Student: The target is the KRR1 small subunit processome component second KH domain-containing protein from uncultured marine thaumarchaeote AD1000_33_B07.

Target sequence: MSDALPFKAMEIVTAIGRGFSPKKALMLLEEDNVLHIIDLHEFVGKSTDQMERIKGRIIGENGKARTNMENLTNTSISVYGKTVSIIGSTNKLKNVIDAISSLSSGSMHGSVYSKLEAVRRREKLDKLQLWENQDVF

Starting minibinder: SDAAYEAAYERLEELAEEEREEFVEAFEEAGDEDRARRVDAMYDVMLMLLEEGIISLESAEEILEELRDQFEDFAQ

Folding the sequences together gives this model.
Amino acid sequence: MSDALPFKAMEIVTAIGRGFSPKKALMLLEEDNVLHIIDLHEFVGKSTDQMERIKGRIIGENGKARTNMENLTNTSISVYGKTVSIIGSTNKLKNVIDAISSLSSGSMHGSVYSKLEAVRRREKLDKLQLWENQDVF
Amino acid sequence: SDAAYEAAYERLEELAEEEREEFVEAFEEAGDEDRARRVDAMYDVMLMLLEEGIISLESAEEILEELRDQFEDFAQ
């Protein structure tokens, strides 16, 4: 009987409560995936108007900002209630958190995407360099 | 024993289904259909994880207690 991941089970159930579909939440069963929850009050305090503005910037027109960030970081993002929640690997979470913080502070969407793209390119180059080093004995 | 485990398992499933129904109905009566749907899915997934053997009965009990704590203030 496997009871290897009680913290994962709680994360899965919590993710559903924060707006993820069950299918997305079950991705947390993969060992590399974790759930991170951002309380949007950290960016705007108690202002209802500012909360809705920040949520709108994170989602973007027709959901495009959220989708672009998801694609650039290989993560899943949910804006629900007063939180933004992220499912992804630990090393990708920081990139998404930084992107959300930048959008919340007023950075242009294009600038945020360019930075995420640069990080993705750097990570790809690092992987290729690792392969090259393993070929040189 | 097997008999004690099976009795505890059935008791947990019955309690979970009763609480699922109570909280889902409370959110529906408040007009919060989205929350009602999400609460229903939270219980459904927890029970599925238990049935699939991914979590133990003890872990399912802990999750049930957390869901109860989370929703009891609204249902009160």
């Amino acid at each position: 009987m496997s009871d290897a991941l009680p913290f994962k089970a709680m994360e899965i159930v919590t993710a559903i409560g924060r707006g993820f579909s069950p299918k997305k939440a079950l991705m947390l069963l993969e060992e590399d995936n974790v759930l991170h929850i951002i309380d949007l009050h950290e960016f705007v305090g108690k202002s209802t108007d500012q909360m809705e503005r920040i949520k709108g910037r994170i989602i973007g027109e027709n959901g495009k900002a959220r989708t672009n960030m998801e694609n650039l970081t290989n993560t899943s993002i949910s804006v629900y209630g007063k939180t933004v929640s992220i499912i992804g690997s630990t090393n990708k979470l920081k990139n998404v958190i930084d992107a959300i913080s930048s959008l919340s502070s007023g950075s242009m969407h294009g600038s945020v995407y360019s930075k995420l793209e640069a990080v993705r390119r750097r990570e790809k180059l690092d992987k290729l360099q690792l392969w090259e080093n393993q070929d040189v004995f | 024993s097997d008999a004690a485990y099976e009795a505890a398992y059935e008791r947990l499933e019955e309690l979970a289904e009763e609480e699922r129904e109570e909280f889902v109905e409370a959110f529906e009566e408040a007009g919060d259909e989205d929350r009602a749907r999400r609460v229903d899915a939270m219980y459904d997934v927890m029970l599925m994880l238990l049935e699939e053997g991914i979590i133990s009965l003890e872990s399912a009990e802990e999750i049930l207690e957390e869901l109860r704590d989370q929703f009891e203030d609204f249902a009160q």

All structures and binding effects here are computed predictions, with no experimental measurements behind them.

In the first round, would the binder substitution I55N be worth keeping?

Tutor: No, predicted binding declines sharply. The binder's Ile55, in a loop, only grazes target Ala9, yet with asparagine the complex cannot be modelled reliably. So faint a contact doesn't explain the loss.

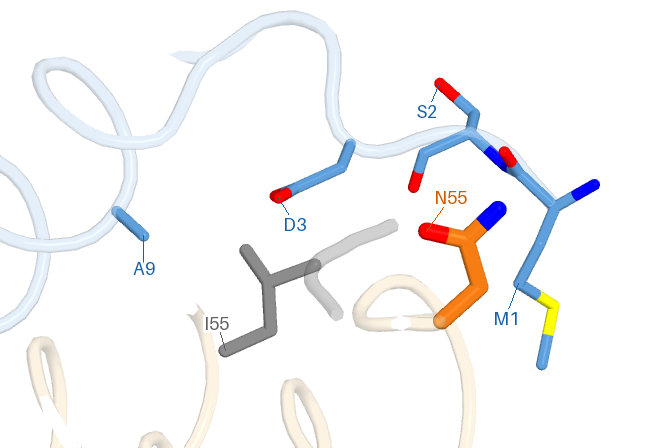
I55N overlaid on the earlier pose near target Asp3 and Ala9, with the old side chain gray, the new one orange and target residues blue. These views use one predicted model apiece and draw its polar contacts as dashes; the text goes by what most predictions agree on, which may be fewer bonds.

Student: Is a variant with D34I, M42Y and E66L worth pursuing?

Tutor: No, it is predicted to bind far worse, with no dependable placement. In the binder's second helix, Asp34 hydrogen-bonds to target Tyr80, and Met42 lies against target Val13, Ile16 and Gly17. Glu66, in the third helix, meets target Met10. Isoleucine cannot make that hydrogen bond and tyrosine may crowd the surface, but no single substitution can be blamed.

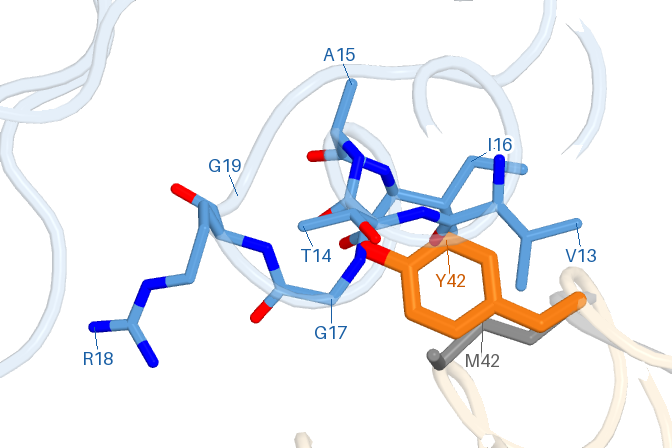
M42Y overlaid on the earlier pose beside target Val13, Ile16 and Gly17.

Student: Characterise the binding outcome of R38K, L49Y and I55T together.

Tutor: Severely impaired binding is predicted, and the binder's position becomes uncertain. Its Arg38, in the second helix, hydrogen-bonds to the backbone of target Gly19 and touches target Tyr80. Further along, its Leu49 covers target Ala9. Lysine's different hydrogen-bonding geometry, tyrosine's bulk or the polar threonine in the loop could each contribute.

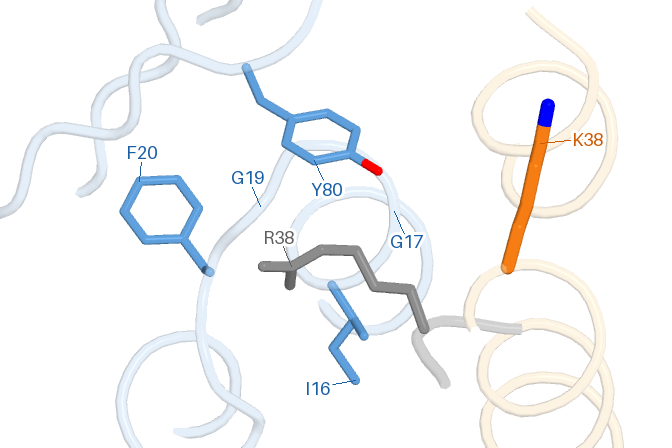
R38K overlaid on the earlier pose near target Gly19 and Tyr80.

Student: Is I55R predicted to bind more weakly than the running best, or more strongly?

Tutor: Much more weakly, by prediction; no trustworthy arrangement emerges. Every replacement so far at binder position 55 is polar, so perhaps isoleucine's hydrophobic bulk supports the loop, despite its minimal contact with target Ala9.

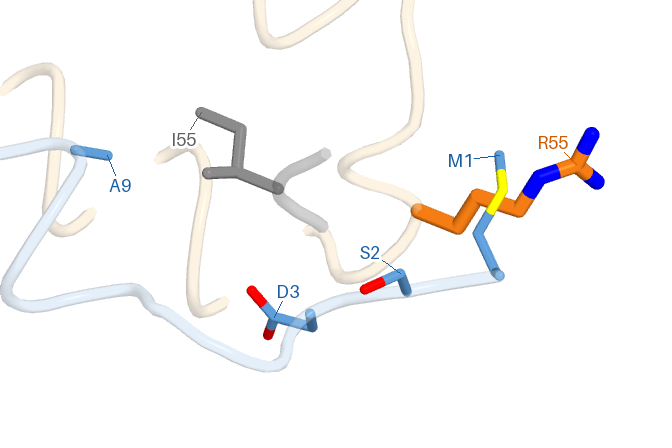
I55R overlaid on the earlier pose near target Asp3 and Ala9.

Student: If L49R, S59G and E62M were adopted, would they be worth keeping?

Tutor: No, modelled binding falls steeply and the docking is unresolved. Arginine puts a charge where leucine meets the nonpolar target Ala9. In the binder's third helix, glycine removes Ser59's hydrogen bond to target Asp3, while Glu62 only brushes target Met10 to begin with. Their effects cannot be separated.

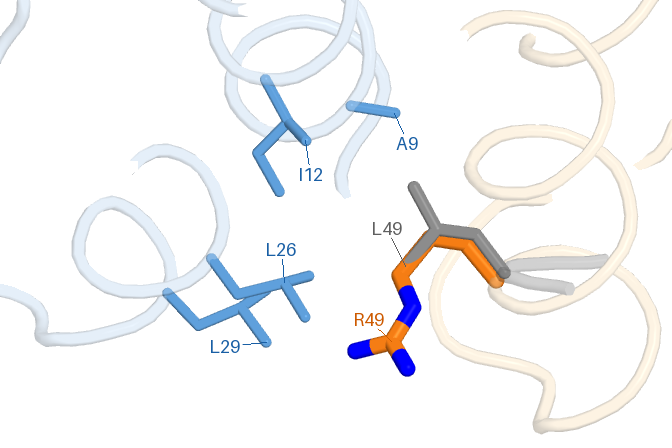
L49R with target Ala9, Ile12, Leu26 and Leu29.

Student: Is the combination of V45A, E62P and L67D worth pursuing?

Tutor: No, it is expected to bind far worse, without a settled binding mode. The binder's Val45, in the second helix, rests against target Ile16 and Pro22, and its Leu67, in the third, against target Val13. Alanine shrinks one hydrophobic contact, aspartate brings charge to the other, and proline may disrupt the helix. Any could be responsible.

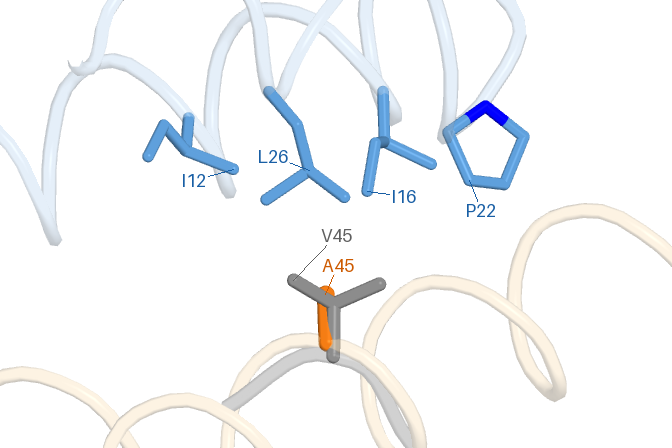
V45A with target Ile12, Ile16, Pro22 and Leu26.

Student: What is the binding outcome of M42W?

Tutor: Greatly impaired binding, by prediction, with no credible complex. The binder's flexible methionine fits over target Val13, Ile16 and Gly17. A rigid indole is probably too large here, which would fit the earlier tyrosine variant too.

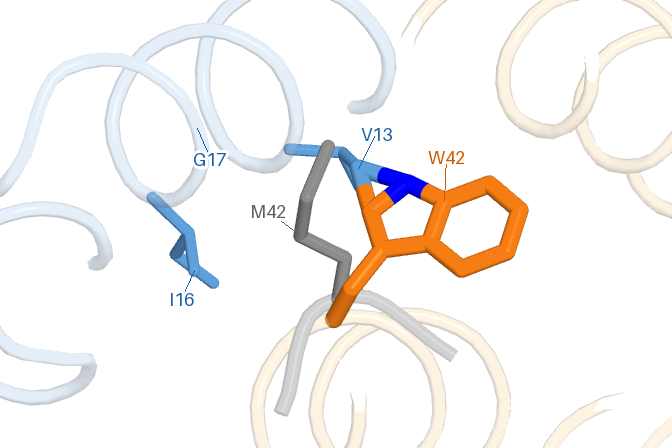
M42W with target Val13, Ile16 and Gly17.

Student: Would R38L be expected to bind more weakly or more strongly?

Tutor: Far more weakly, as modelled, and its orientation is undetermined. Leucine cannot replace arginine's hydrogen bond to target Gly19. A purely nonpolar side chain may be a poor match for the backbone and Tyr80 hydroxyl that the target presents here.

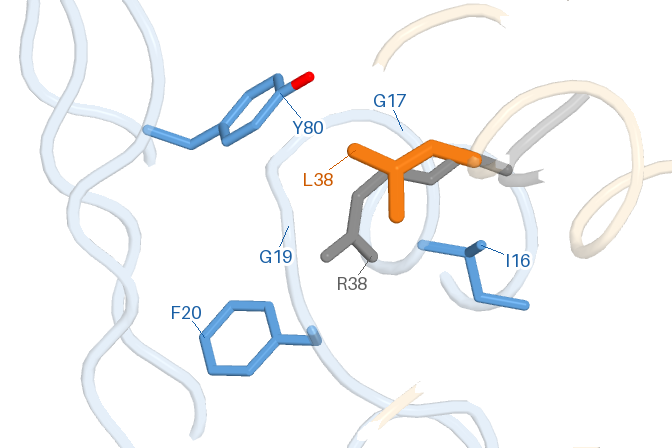
R38L near target Gly19 and Tyr80.

Student: Would A41K be worth adopting?

Tutor: No, predicted binding declines. The binder's Ala41, in the second helix, hardly reaches target Ile16 and Pro22. Lysine does lean on Pro22, and binder Ile63 gains contact with target Val13, so the contacts don't explain the decline. The positive charge may be unwelcome.

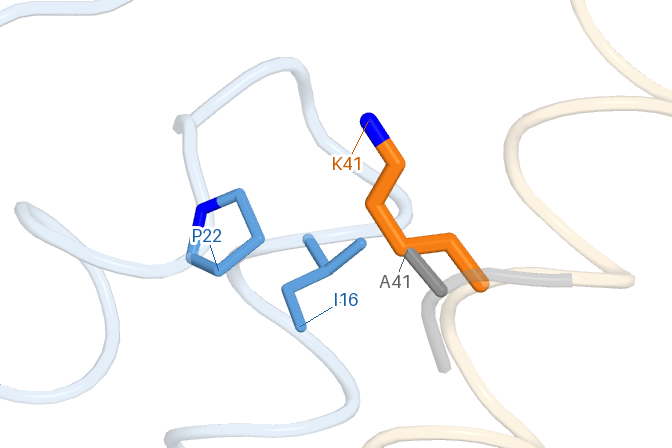
A41K with target Ile16 and Pro22.

Student: Is R38Y worth pursuing?

Tutor: No, it is computed to bind far worse and cannot be placed with confidence. Tyrosine can form hydrogen bonds, but its stiff ring may not fit where arginine reaches target Gly19 and Tyr80.

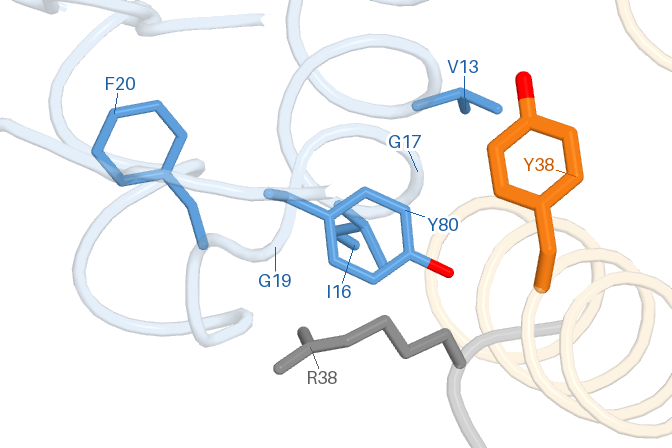
R38Y near target Gly17, Gly19 and Tyr80.

Student: Characterise the outcome of L49T.

Tutor: Heavily impaired binding is predicted, with no reliable geometry. Threonine is shorter and more polar than the leucine covering target Ala9. The tyrosine and arginine variants carried other changes, but they too fit a preference for an aliphatic side chain of leucine's size.

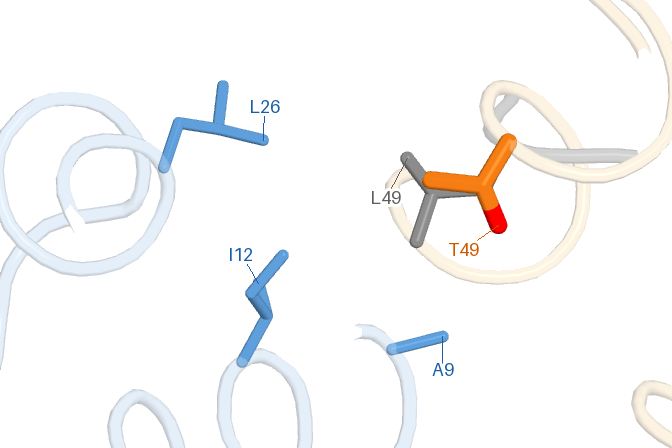
L49T with target Ala9, Ile12 and Leu26.

Student: Is V45Y predicted to bind more weakly or more strongly?

Tutor: Much more weakly, the predictions suggest, with no well-defined fit. The binder's valine already meets target Ile16 and Pro22, so an aromatic ring probably lacks room. Together with the alanine-containing variant, this suggests that size matters here.

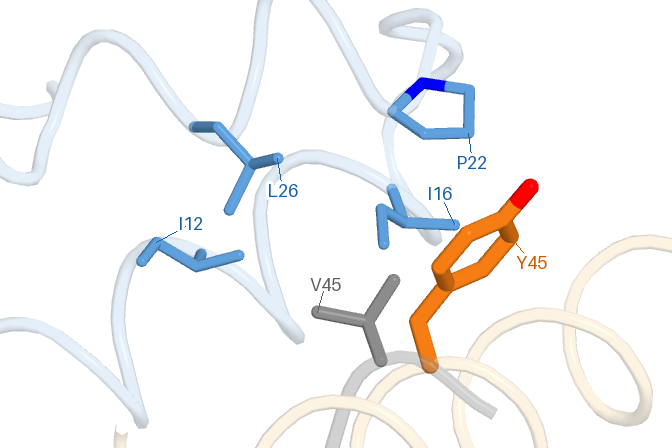
V45Y with target Ile12, Ile16, Pro22 and Leu26.

Student: If A41Y were adopted, would it be worth keeping?

Tutor: Not especially; predicted binding barely changes. Tyrosine settles against target Ile16 and Pro22, which alanine only skims, and binder Ile63 picks up target Val13. There seems to be room here, but filling it brings no clear benefit. The starting design remains the running best.

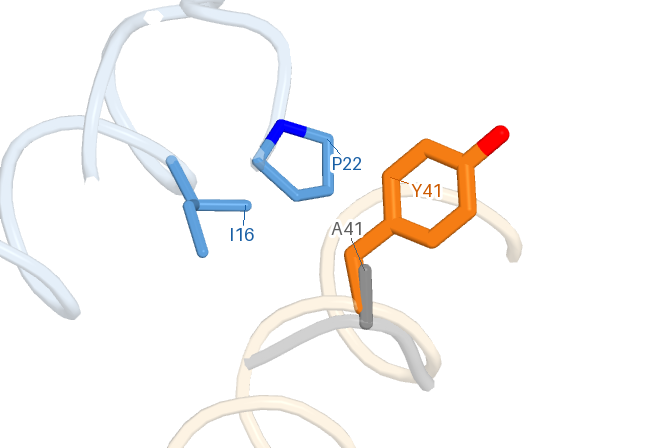
A41Y with target Ile16 and Pro22.

Student: Is R38N worth pursuing?

Tutor: Yes, it is predicted to bind far better and becomes the running best. Asparagine gives up arginine's bond to target Gly19 and hydrogen-bonds to target Tyr80, while binder Asp34 loses its own bond to that tyrosine. Given the lysine, leucine and tyrosine variants, I infer that this spot favors a short, neutral, polar side chain.

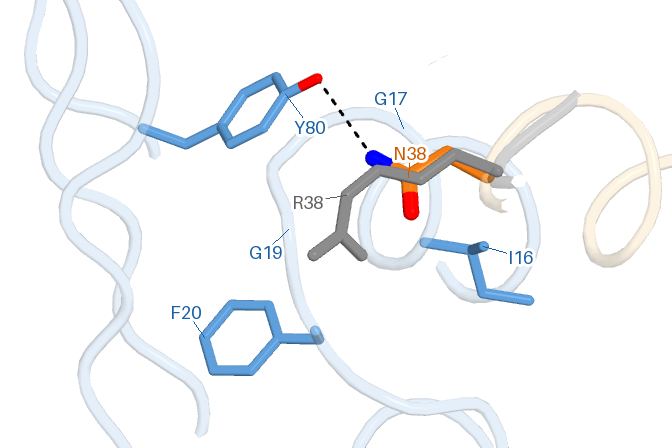
R38N near target Gly19 and Tyr80.

Student: With Asn38 in place, characterise the outcome of R35G.

Tutor: Improved binding is predicted, so Gly35 is carried forward too. Both residues make only glancing contact with target Tyr80 from the binder's second helix, but the hydrogen bond to Tyr80 passes from binder Asn38 to binder Asp32, in the preceding loop. Arg35 sits near target Arg18 in the starting design, so relief of repulsion might help, as might a local backbone adjustment.

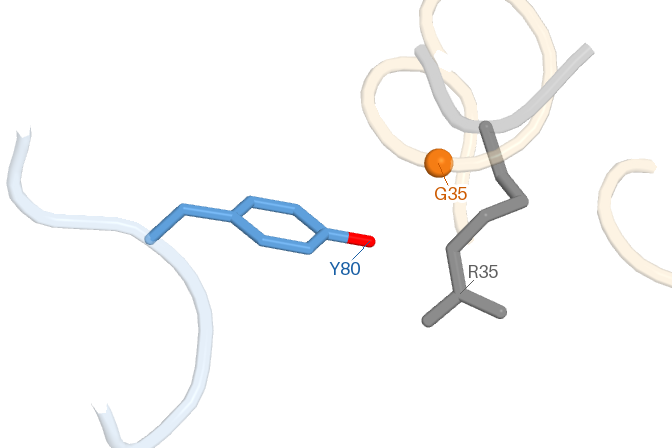
R35G with target Tyr80.

Student: Would E66P be expected to bind more weakly than this running best, or more strongly?

Tutor: Far more weakly, as computed. Proline still touches target Met10, as glutamate does, but binder Ile63 loses contact with target Val13. Proline lacks the backbone NH that a helix needs, so it probably distorts the binder's third helix.

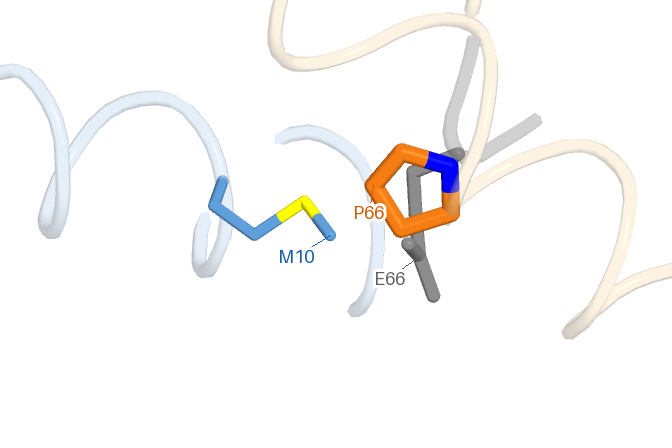
E66P with target Met10.

Student: Would M42Q, I54L and Q70D together be worth keeping?

Tutor: Yes, modelled binding improves, making this the running best. The binder's Gln42 keeps methionine's contacts with target Val13, Ile16 and Gly17 and adds a hydrogen bond to Val13's backbone. Being slender, it plausibly fits where aromatic rings do not. In the binder's loop, Leu54 rests on target Leu5, which isoleucine scarcely reaches. Neither residue at position 70 engages the target steadily, and binder Asp34 gains contact with target Tyr80. The credit belongs to the set.

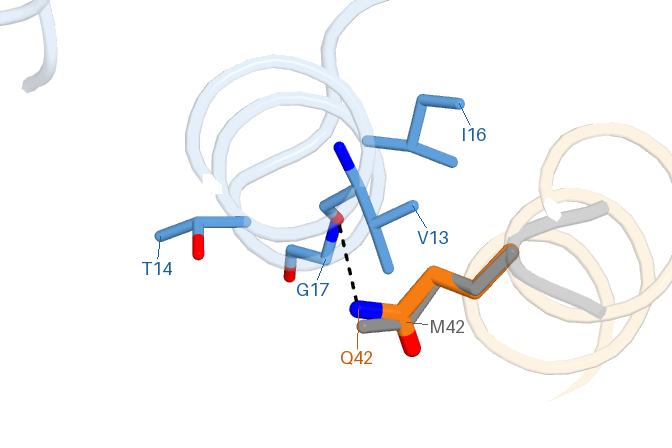
M42Q with target Val13, Thr14, Ile16 and Gly17.

Student: Is G35R worth pursuing on that background?

Tutor: Not for binding, which is predicted to be about unchanged, so Gly35 stays. Arginine again only grazes target Tyr80. The hydrogen bond to Tyr80 returns from binder Asp32 to Asn38, and binder Gln42 loses contact with target Gly17. Glycine's earlier advantage seems to depend on context, so charge repulsion alone is a doubtful explanation.

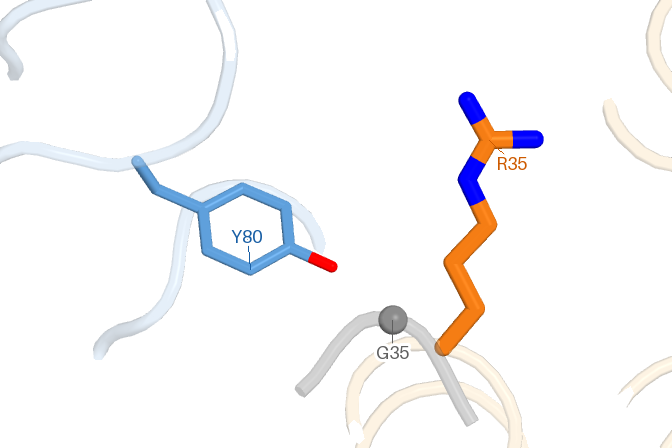
G35R with target Tyr80.

Student: What is the binding outcome of A41D?

Tutor: Essentially unchanged binding is predicted, and Ala41 stays. Aspartate sits against target Pro22 more fully than alanine does, to no clear advantage. Only lysine is predicted to hurt at this position, consistent with a dislike of its positive charge or long chain.

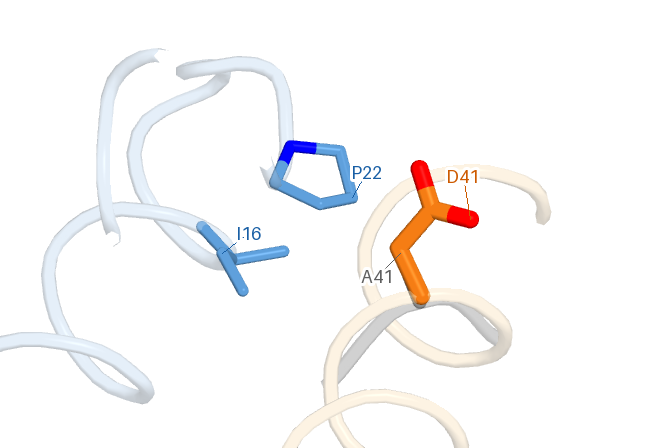
A41D with target Ile16 and Pro22.

Student: Which design is best overall?

Tutor: The one carrying R35G, R38N, M42Q, I54L and Q70D. It is predicted to bind far better than the starting design, with a confidently modelled interface.

Final sequence: SDAAYEAAYERLEELAEEEREEFVEAFEEAGDEDGARNVDAQYDVMLMLLEEGLISLESAEEILEELRDDFEDFAQ

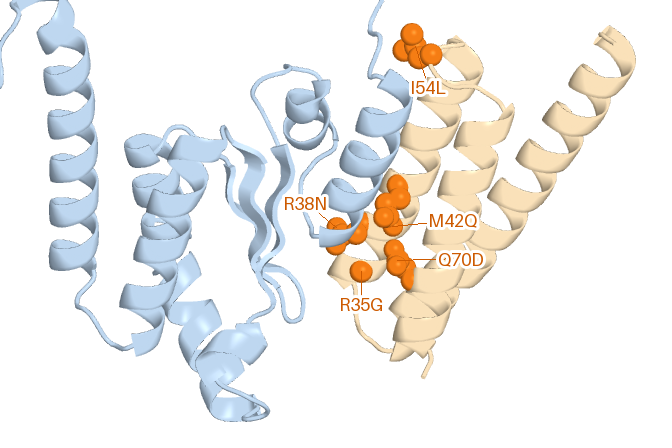
The final complex, with the target pale blue, the binder pale orange and side chains that differ from the start as orange spheres.

Student: What does this target want from a binder?

Tutor: The predictions favor closely fitted aliphatic side chains over its helical surface: binder Val45 on target Ile16 and Pro22, Leu49 on Ala9, Leu54 on Leu5, Ile63 on Ala9, Met10 and Val13, and Leu67 on Val13. Binder Glu66 adds contact with target Met10. At binder position 42 they favor a slender side chain, with glutamine able to bond to the target's backbone, though its individual benefit is untested.

Near target Tyr80, they favor short polar binder residues: Asp32 for the hydrogen bond, Asp34 alongside, and Asn38, the single substitution with the largest predicted gain.

In the binder, they argue against aromatic rings at 38, 42 and 45, leucine at 38, lysine at 41, polar replacements for Leu49 or Ile55, and proline in the third helix. Added contact alone, as at position 41, does not promise better predicted binding.